The target was a nuclear transport factor 2 family protein from Acetobacteraceae.

Target sequence: MDFAARKQLDPARRLQMLEDAEEIRWMKAYYAQVCDDKFTKDHVARPQEEIDAAVRPMVERVFAEDAVWGGSPNGEPPIQGREAIFQRLRISTWTFAMHYYVNPVIEVDGDRAHARWMLWEPCTAVDTNTAMWMSAVSEDDYIRTPAGWRLKNYVVHYKFLTPFDRPWTHR

Starting nanobody, numbered sequentially along the chain: EVQLVESGGGLVQTGDSLRLSCAASGSTFYIISMAWFRQAPGKQRELVARVILGIFAEYADFAKVRFTISRDTAKQTVYLQMSSLRPEDTAVYYCAVVLGQQVYWGQGTQVTVSS

Predicted starting complex, target first:
Amino acid sequence: MDFAARKQLDPARRLQMLEDAEEIRWMKAYYAQVCDDKFTKDHVARPQEEIDAAVRPMVERVFAEDAVWGGSPNGEPPIQGREAIFQRLRISTWTFAMHYYVNPVIEVDGDRAHARWMLWEPCTAVDTNTAMWMSAVSEDDYIRTPAGWRLKNYVVHYKFLTPFDRPWTHR
Amino acid sequence: EVQLVESGGGLVQTGDSLRLSCAASGSTFYIISMAWFRQAPGKQRELVARVILGIFAEYADFAKVRFTISRDTAKQTVYLQMSSLRPEDTAVYYCAVVLGQQVYWGQGTQVTVSS
Repeated sequence: MDFAARKQLDPARRLQMLEDAEEIRWMKAYYAQVCDDKFTKDHVARPQEEIDAAVRPMVERVFAEDAVWGGSPNGEPPIQGREAIFQRLRISTWTFAMHYYVNPVIEVDGDRAHARWMLWEPCTAVDTNTAMWMSAVSEDDYIRTPAGWRLKNYVVHYKFLTPFDRPWTHR
Repeated sequence: EVQLVESGGGLVQTGDSLRLSCAASGSTFYIISMAWFRQAPGKQRELVARVILGIFAEYADFAKVRFTISRDTAKQTVYLQMSSLRPEDTAVYYCAVVLGQQVYWGQGTQVTVSS
């Protein structure tokens, strides 16, 4: 629905749409913050107990019970269900990472929403201590539940992953 | 808690080809990076090739033309196809995987290239 058409809606419905978009933005920011906080200022993963204590509440708040995490570039099957997503997210894949989800386009349609996010992610490879950077697009589907919005489908489309000193043109 | 078993090494002649395999078993969920390293006698272990997330592949200069790394995720196996082998490729070849914060190493497979 374009912005001109939205101005014709009842004020209460317009307010709900703004609050829906704000909740969705907050959910993505919360997800990113928890992921980034896995690492100390010295670029070392925190103890697993501390990671789990932060990740579990986030997964409960952000993901639907039957959520699906797709888009593996390795051809791995999608990860299905909140518990499987927790088991994935408790793993620290890098020794450092920051998730910059920017330029969202959020479309709310009743009890469903879709958001397209651009991801920029500096990160450090574990095996070689190599500074890497990544660009990706996240295509997210959301559902409204009695307890608030939840991420139902999360799919990452990678654009590149390269060492910082050998950028995407030097593949 | 990840076990790596390399195979495919052996004695070959200059110009021959070999295919190394490394099968990962145990808790292999979320292996992000798979790689081959080699170590010749009296030398430091050096990267041969690696693949991260199926997106980024990296080769040492000596391997760029002659070697190919590939991954079969269903089998949790990484391969190194080596062609046009030379005596200076003689080394123990090690498989490495990154799972979480740990690098797991195989025991190595000997490759010997005779003149």

All structures and binding outcomes here were computed rather than measured.

The first candidate, I55L in CDR2, was predicted to form a better interface than the starting design. Leucine kept isoleucine's contacts with the target's P73, Y158 and L161 but let go of F160, while the binder's Y30 gained a hydrogen bond to the target's R88. Moving the side chain's branch away from the backbone may have helped the loop settle. This became the current lead.

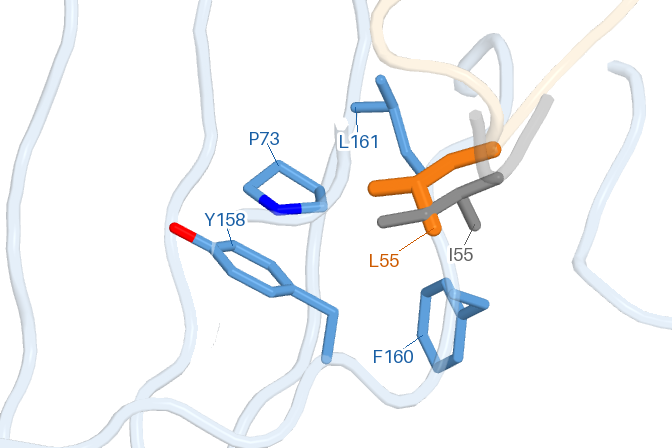
I55L beside the target's P73, Y158, F160 and L161, with the old side chain gray, the new one orange and target residues blue. Each close-up shows one of several predicted models, with close polar atoms joined by dashes; the description keeps to bonds found in a majority of the models.

The modelled binding of the CDR1 variant I31Y fell short of the current lead's. The backbone at this position had hydrogen-bonded to the target's N74, but tyrosine made no lasting contact. The binder shifted, and its R71 and T73 also lost hydrogen bonds to N74, suggesting that the bulky ring disturbed the surrounding fit.

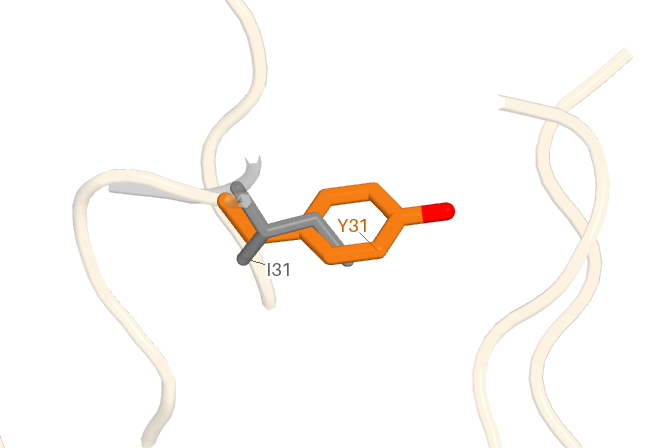
I31Y, with no target residue near enough to be drawn.

With R50Y in CDR2, predicted affinity dropped sharply. Arginine had formed a salt bridge with the target's D127 and a hydrogen bond with T128, and the variant could not be placed reliably on the target. Tyrosine has no positive charge to offer an aspartate, so the mutation probably removed an anchor.

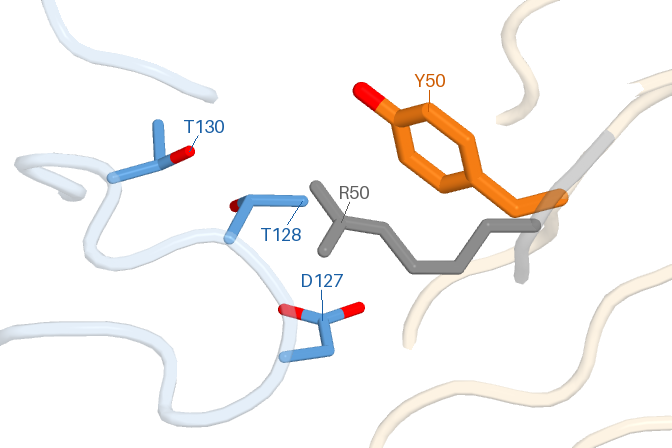
R50Y with the target's D127, T128 and T130.

The computed verdict on Y30S was greatly reduced binding. This CDR1 tyrosine had both lain against the target's R88 and hydrogen-bonded to it. Serine keeps a hydroxyl but lacks the ring and the reach, which may explain why no dependable binding arrangement emerged.

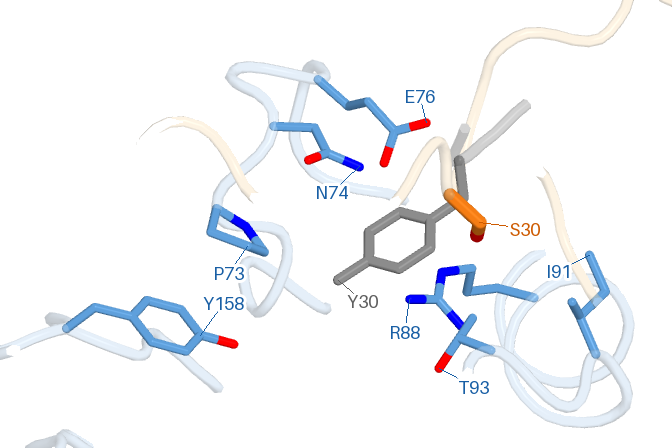
Y30S amid target residues including R88, I91 and T93.

The binder with I32Y, also in CDR1, was expected to bind far less well than the current lead. Isoleucine had rested against the target's T93, whereas tyrosine left the binder's position uncertain. The ring was plausibly too large for that space.

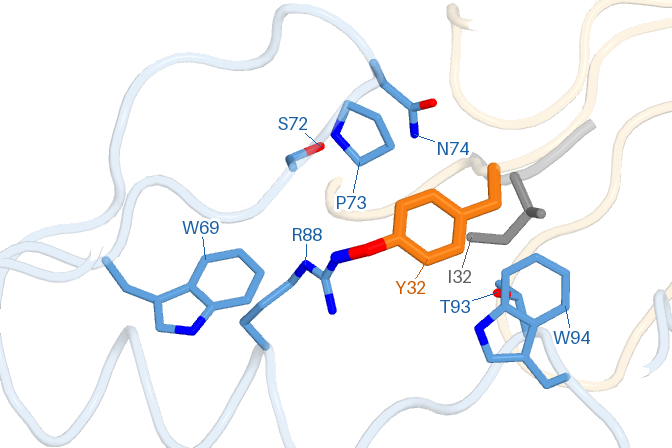
I32Y near the target's N74, R88, T93 and W94.

The binder bearing I52M outperformed the current lead in the predictions. Isoleucine at this CDR2 position had touched only the target's L161, while the longer, more flexible methionine reached W94 too. The binder shifted, bringing its L53 and F56 against the target's Y158, although L53 left W94 and Y30 lost its hydrogen bond to R88. Better filling of a hydrophobic patch seems the likely benefit, and M52 was carried forward.

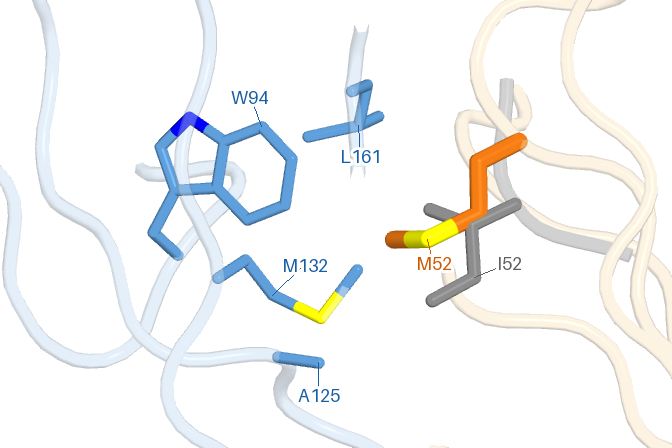
I52M with the target's W94, A125, M132 and L161.

The combination of I32N, L55E and Q101I gave a much poorer predicted interface, with no trustworthy placement. The binder's I32 had touched the target's T93, L55 had touched Y158, and Q101 in CDR3 had hydrogen-bonded to the backbone of S92 and W94. Isoleucine cannot make those side-chain bonds, and glutamate brings a charge to a hydrophobic contact. Either could have hurt, but this candidate could not separate the three mutations.

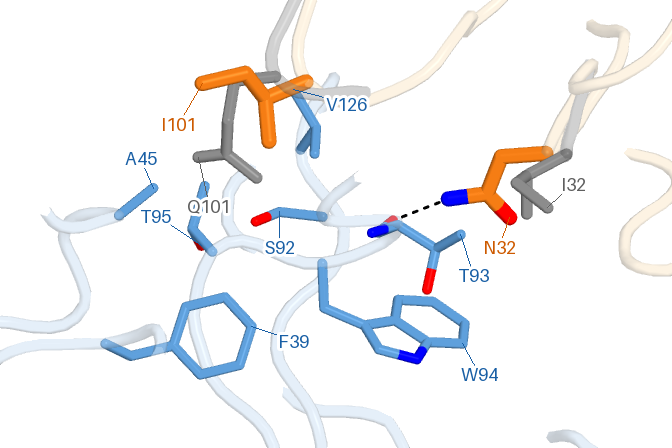
Q101I and I32N near the target's A45, S92, T93 and W94.

The modelled binding of a variant with I32N, F56M and Y59Q surpassed the current lead's. N32 stayed against the target's T93 and added a hydrogen bond to its backbone, which isoleucine's side chain could not make. In CDR2, M56 kept phenylalanine's contacts with the target's Y158, F160 and L161 and added N74, while Q59 preserved a backbone hydrogen bond to R166. The binder's E58 also gained a salt bridge with R166.

No single mutation could take the credit, and all three joined the current lead. Evidently N32 could be accommodated, which cast more suspicion on L55E and Q101I in the previous candidate.

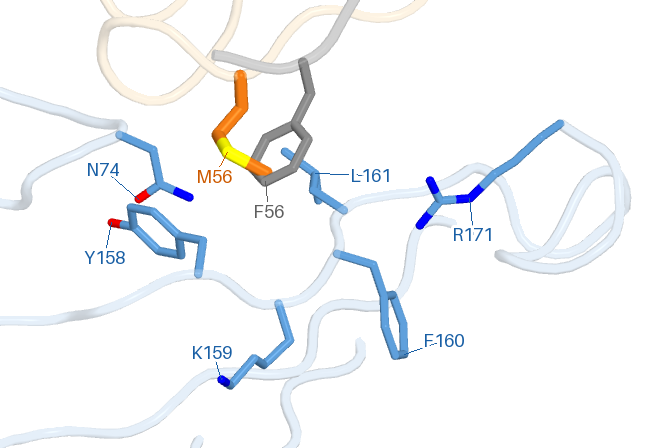
F56M among target residues including N74, Y158, F160 and L161.

With L55T, computed affinity fell steeply. Leucine by now lay against the target's N74, and the threonine variant found no convincing placement. Threonine branches near the backbone, but so did the original isoleucine, making its smaller size and greater polarity the likelier problems.

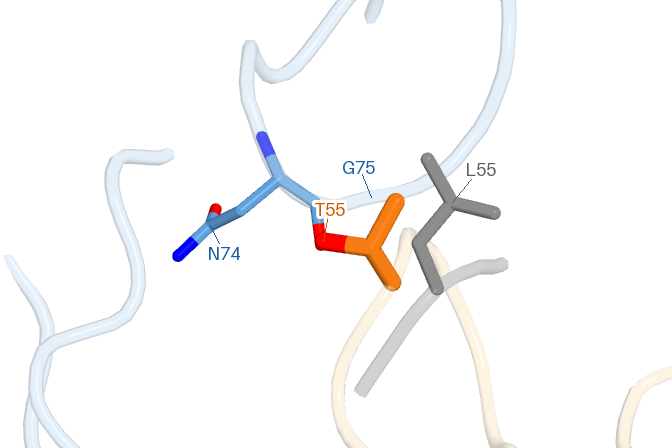
L55T laid onto the earlier design's pose, beside the target's N74 and G75.

The prediction for Y30V was much weaker binding. In the current lead, tyrosine touched the target's R88 and I91 and again hydrogen-bonded to R88. Valine retained only I91, and despite some new contacts elsewhere, the binder's F29 lost the target's Q87 and I91 while M52 lost L161. Together with Y30S, this suggested that neither a small polar nor a small hydrophobic residue could replace tyrosine.

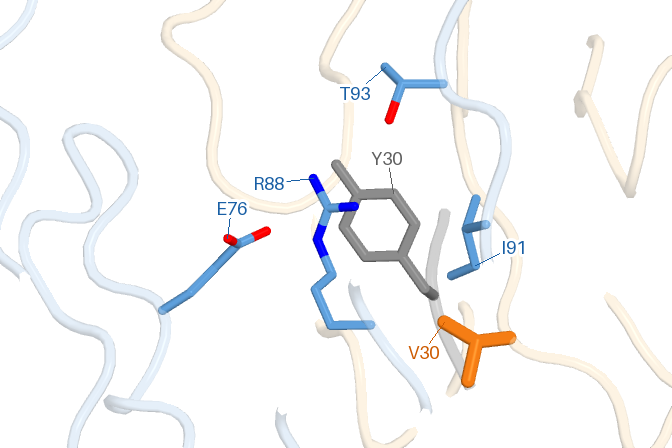
Y30V with the target's E76, R88, I91 and T93.

The binder with G100R in CDR3 was predicted to trail the current lead by a wide margin. Glycine had only grazed the target's I91, S92, T93 and V126, yet arginine left the complex poorly defined. Such light contacts explain little, though there may have been no room for a long side chain, or the loop may have needed glycine's flexibility.

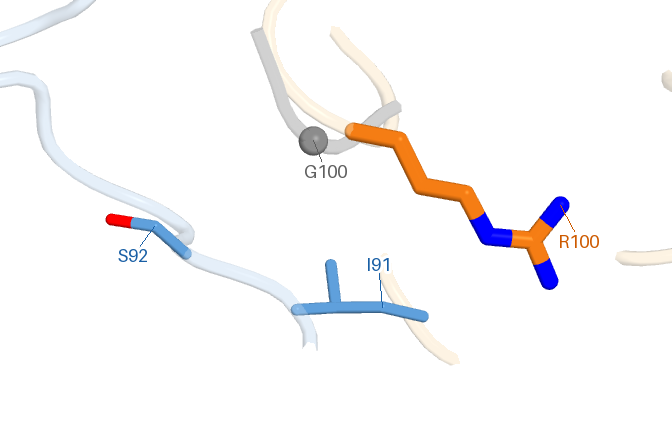
G100R beside the target's I91 and S92.

The binder bearing F29S in CDR1 performed about like the current lead in the modelling. Phenylalanine had lain against the target's Q87, R88 and I91, and serine held none of them consistently. Contacts elsewhere were reshuffled, with the binder's L55 gaining the target's Y158 and L53 losing W94, for example. The ring appeared dispensable despite its contacts, but with no gain from removing it, F29 stayed.

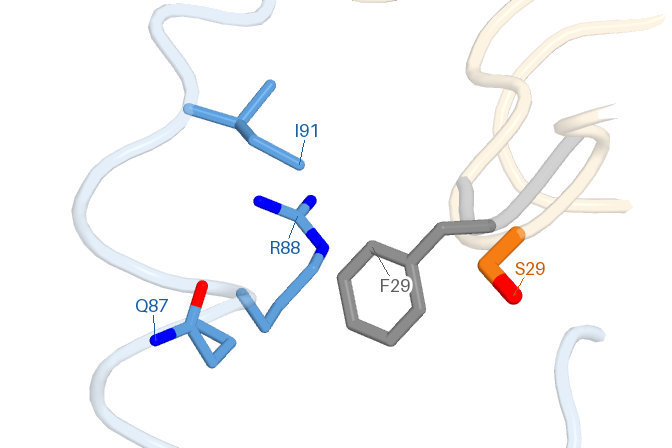
F29S with the target's Q87, R88 and I91.

For Q101S, the computed interface was worse than the current lead's. Glutamine had nestled against the target's A45 and S92 and hydrogen-bonded to the backbone of S92 and W94. Serine merely brushed S92 and V126. Being polar was apparently not enough, since those backbone groups seemed to require glutamine's length and amide.

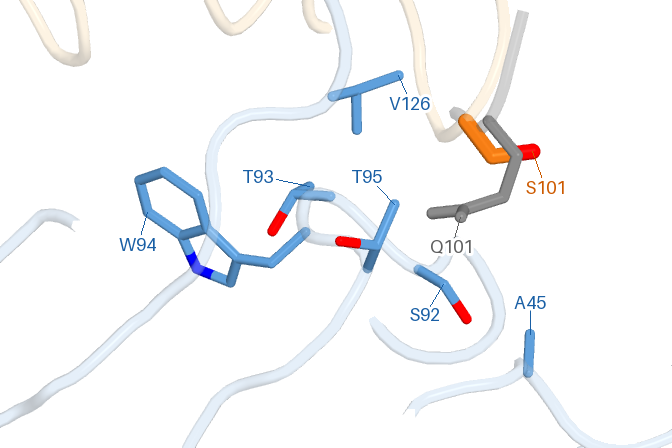
Q101S near target residues including A45, S92, W94 and V126.

The predicted binding of a variant with L53N, E58Y and Q101S lagged far behind the current lead's, and its position on the target was unresolved. In CDR2, L53 had sat among the target's W94, M134, Y158 and L161, an unpromising home for a polar asparagine. The binder's E58 had formed a salt bridge with the target's R166 that tyrosine could not supply. Q101S alone had cost less, so one or both CDR2 mutations probably added to the damage.

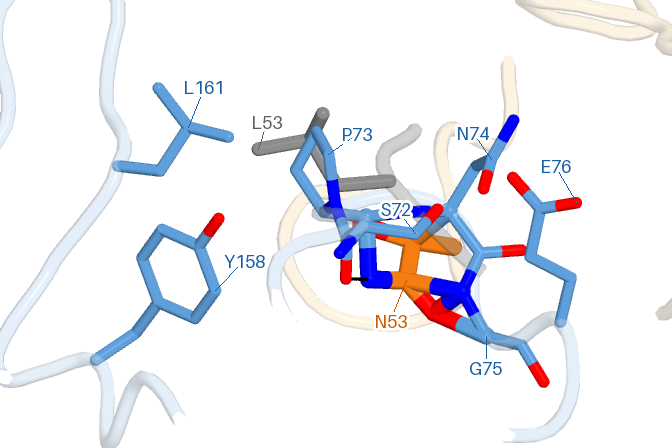
L53N amid target residues including N74, Y158 and L161.

With V98H in CDR3, expected affinity decreased greatly. Valine had fitted against the target's V126 and D127, and the histidine variant yielded no reliable complex. A larger, polar ring may have crowded this spot, which adjoins the salt bridge between the binder's R50 and the target's D127.

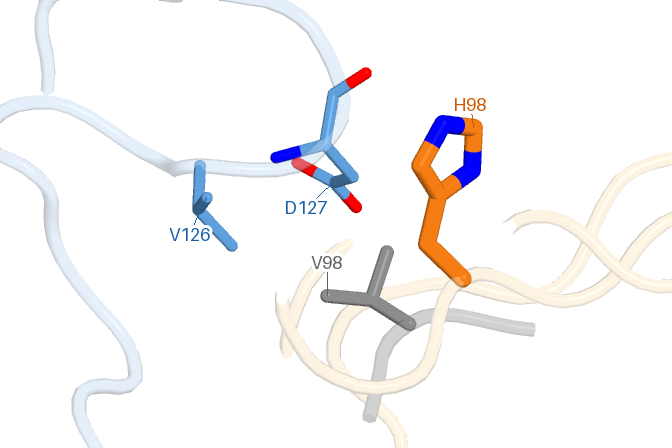
V98H with the target's V126 and D127.

The modelled verdict on G54D in CDR2 was a large loss of binding. Glycine had just skimmed the target's G75 and E76, and aspartate similarly skimmed N74 and E76. The binder's L55 gained the target's Y158, but L53 lost W94 and M56 lost F160. Repulsion from E76, or strain in a turn suited to glycine, could have unsettled these hydrophobic neighbours.

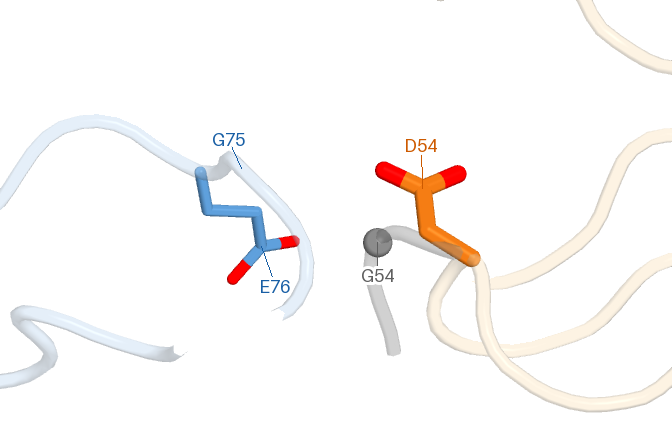
G54D beside the target's G75 and E76.

The best design overall was therefore the one carrying I32N, I52M, L55 in place of isoleucine, F56M and Y59Q. It was predicted to bind far better than the starting nanobody, although confidence in its modelled interface was only moderate.

Final sequence: EVQLVESGGGLVQTGDSLRLSCAASGSTFYINSMAWFRQAPGKQRELVARVMLGLMAEQADFAKVRFTISRDTAKQTVYLQMSSLRPEDTAVYYCAVVLGQQVYWGQGTQVTVSS

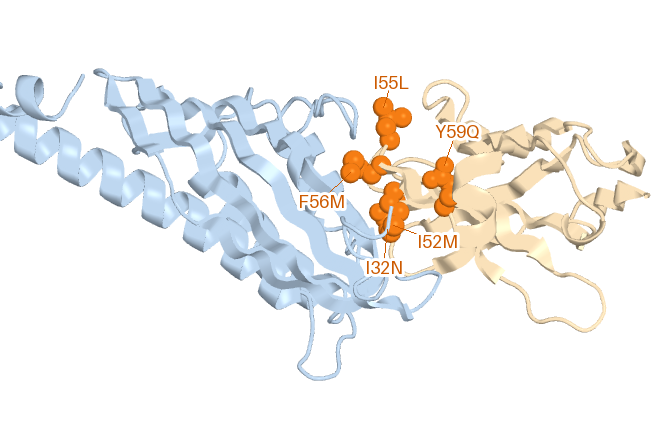
The whole final complex, with the target pale blue, the binder pale orange and side chains that differ from the start as orange spheres.

For this target, the predictions favored a hydrophobic CDR2, with the binder's M52, L53 and M56 covering the patch formed by the target's W94, M134, Y158, F160 and L161, and leucine at binder position 55 beside the target's N74. Around that core, they favored polar groups with the right reach and charge: R50 for the target's D127 and T128, Y30 for its R88, and Q101 for the backbone of its S92 and W94. The binder's N32 against the target's T93, and its E58 against R166, also suited the best model, though neither was tested alone.

The predictions argued against shortening the binder's Y30 or Q101, putting a small polar residue at 55, or giving up the charge at 50. They also disfavored bulky rings at 31, 32 and 98, and charged replacements for the glycines at 54 and 100. Position 29 was the forgiving one, where the binder could lose a large side chain with little change in predicted binding.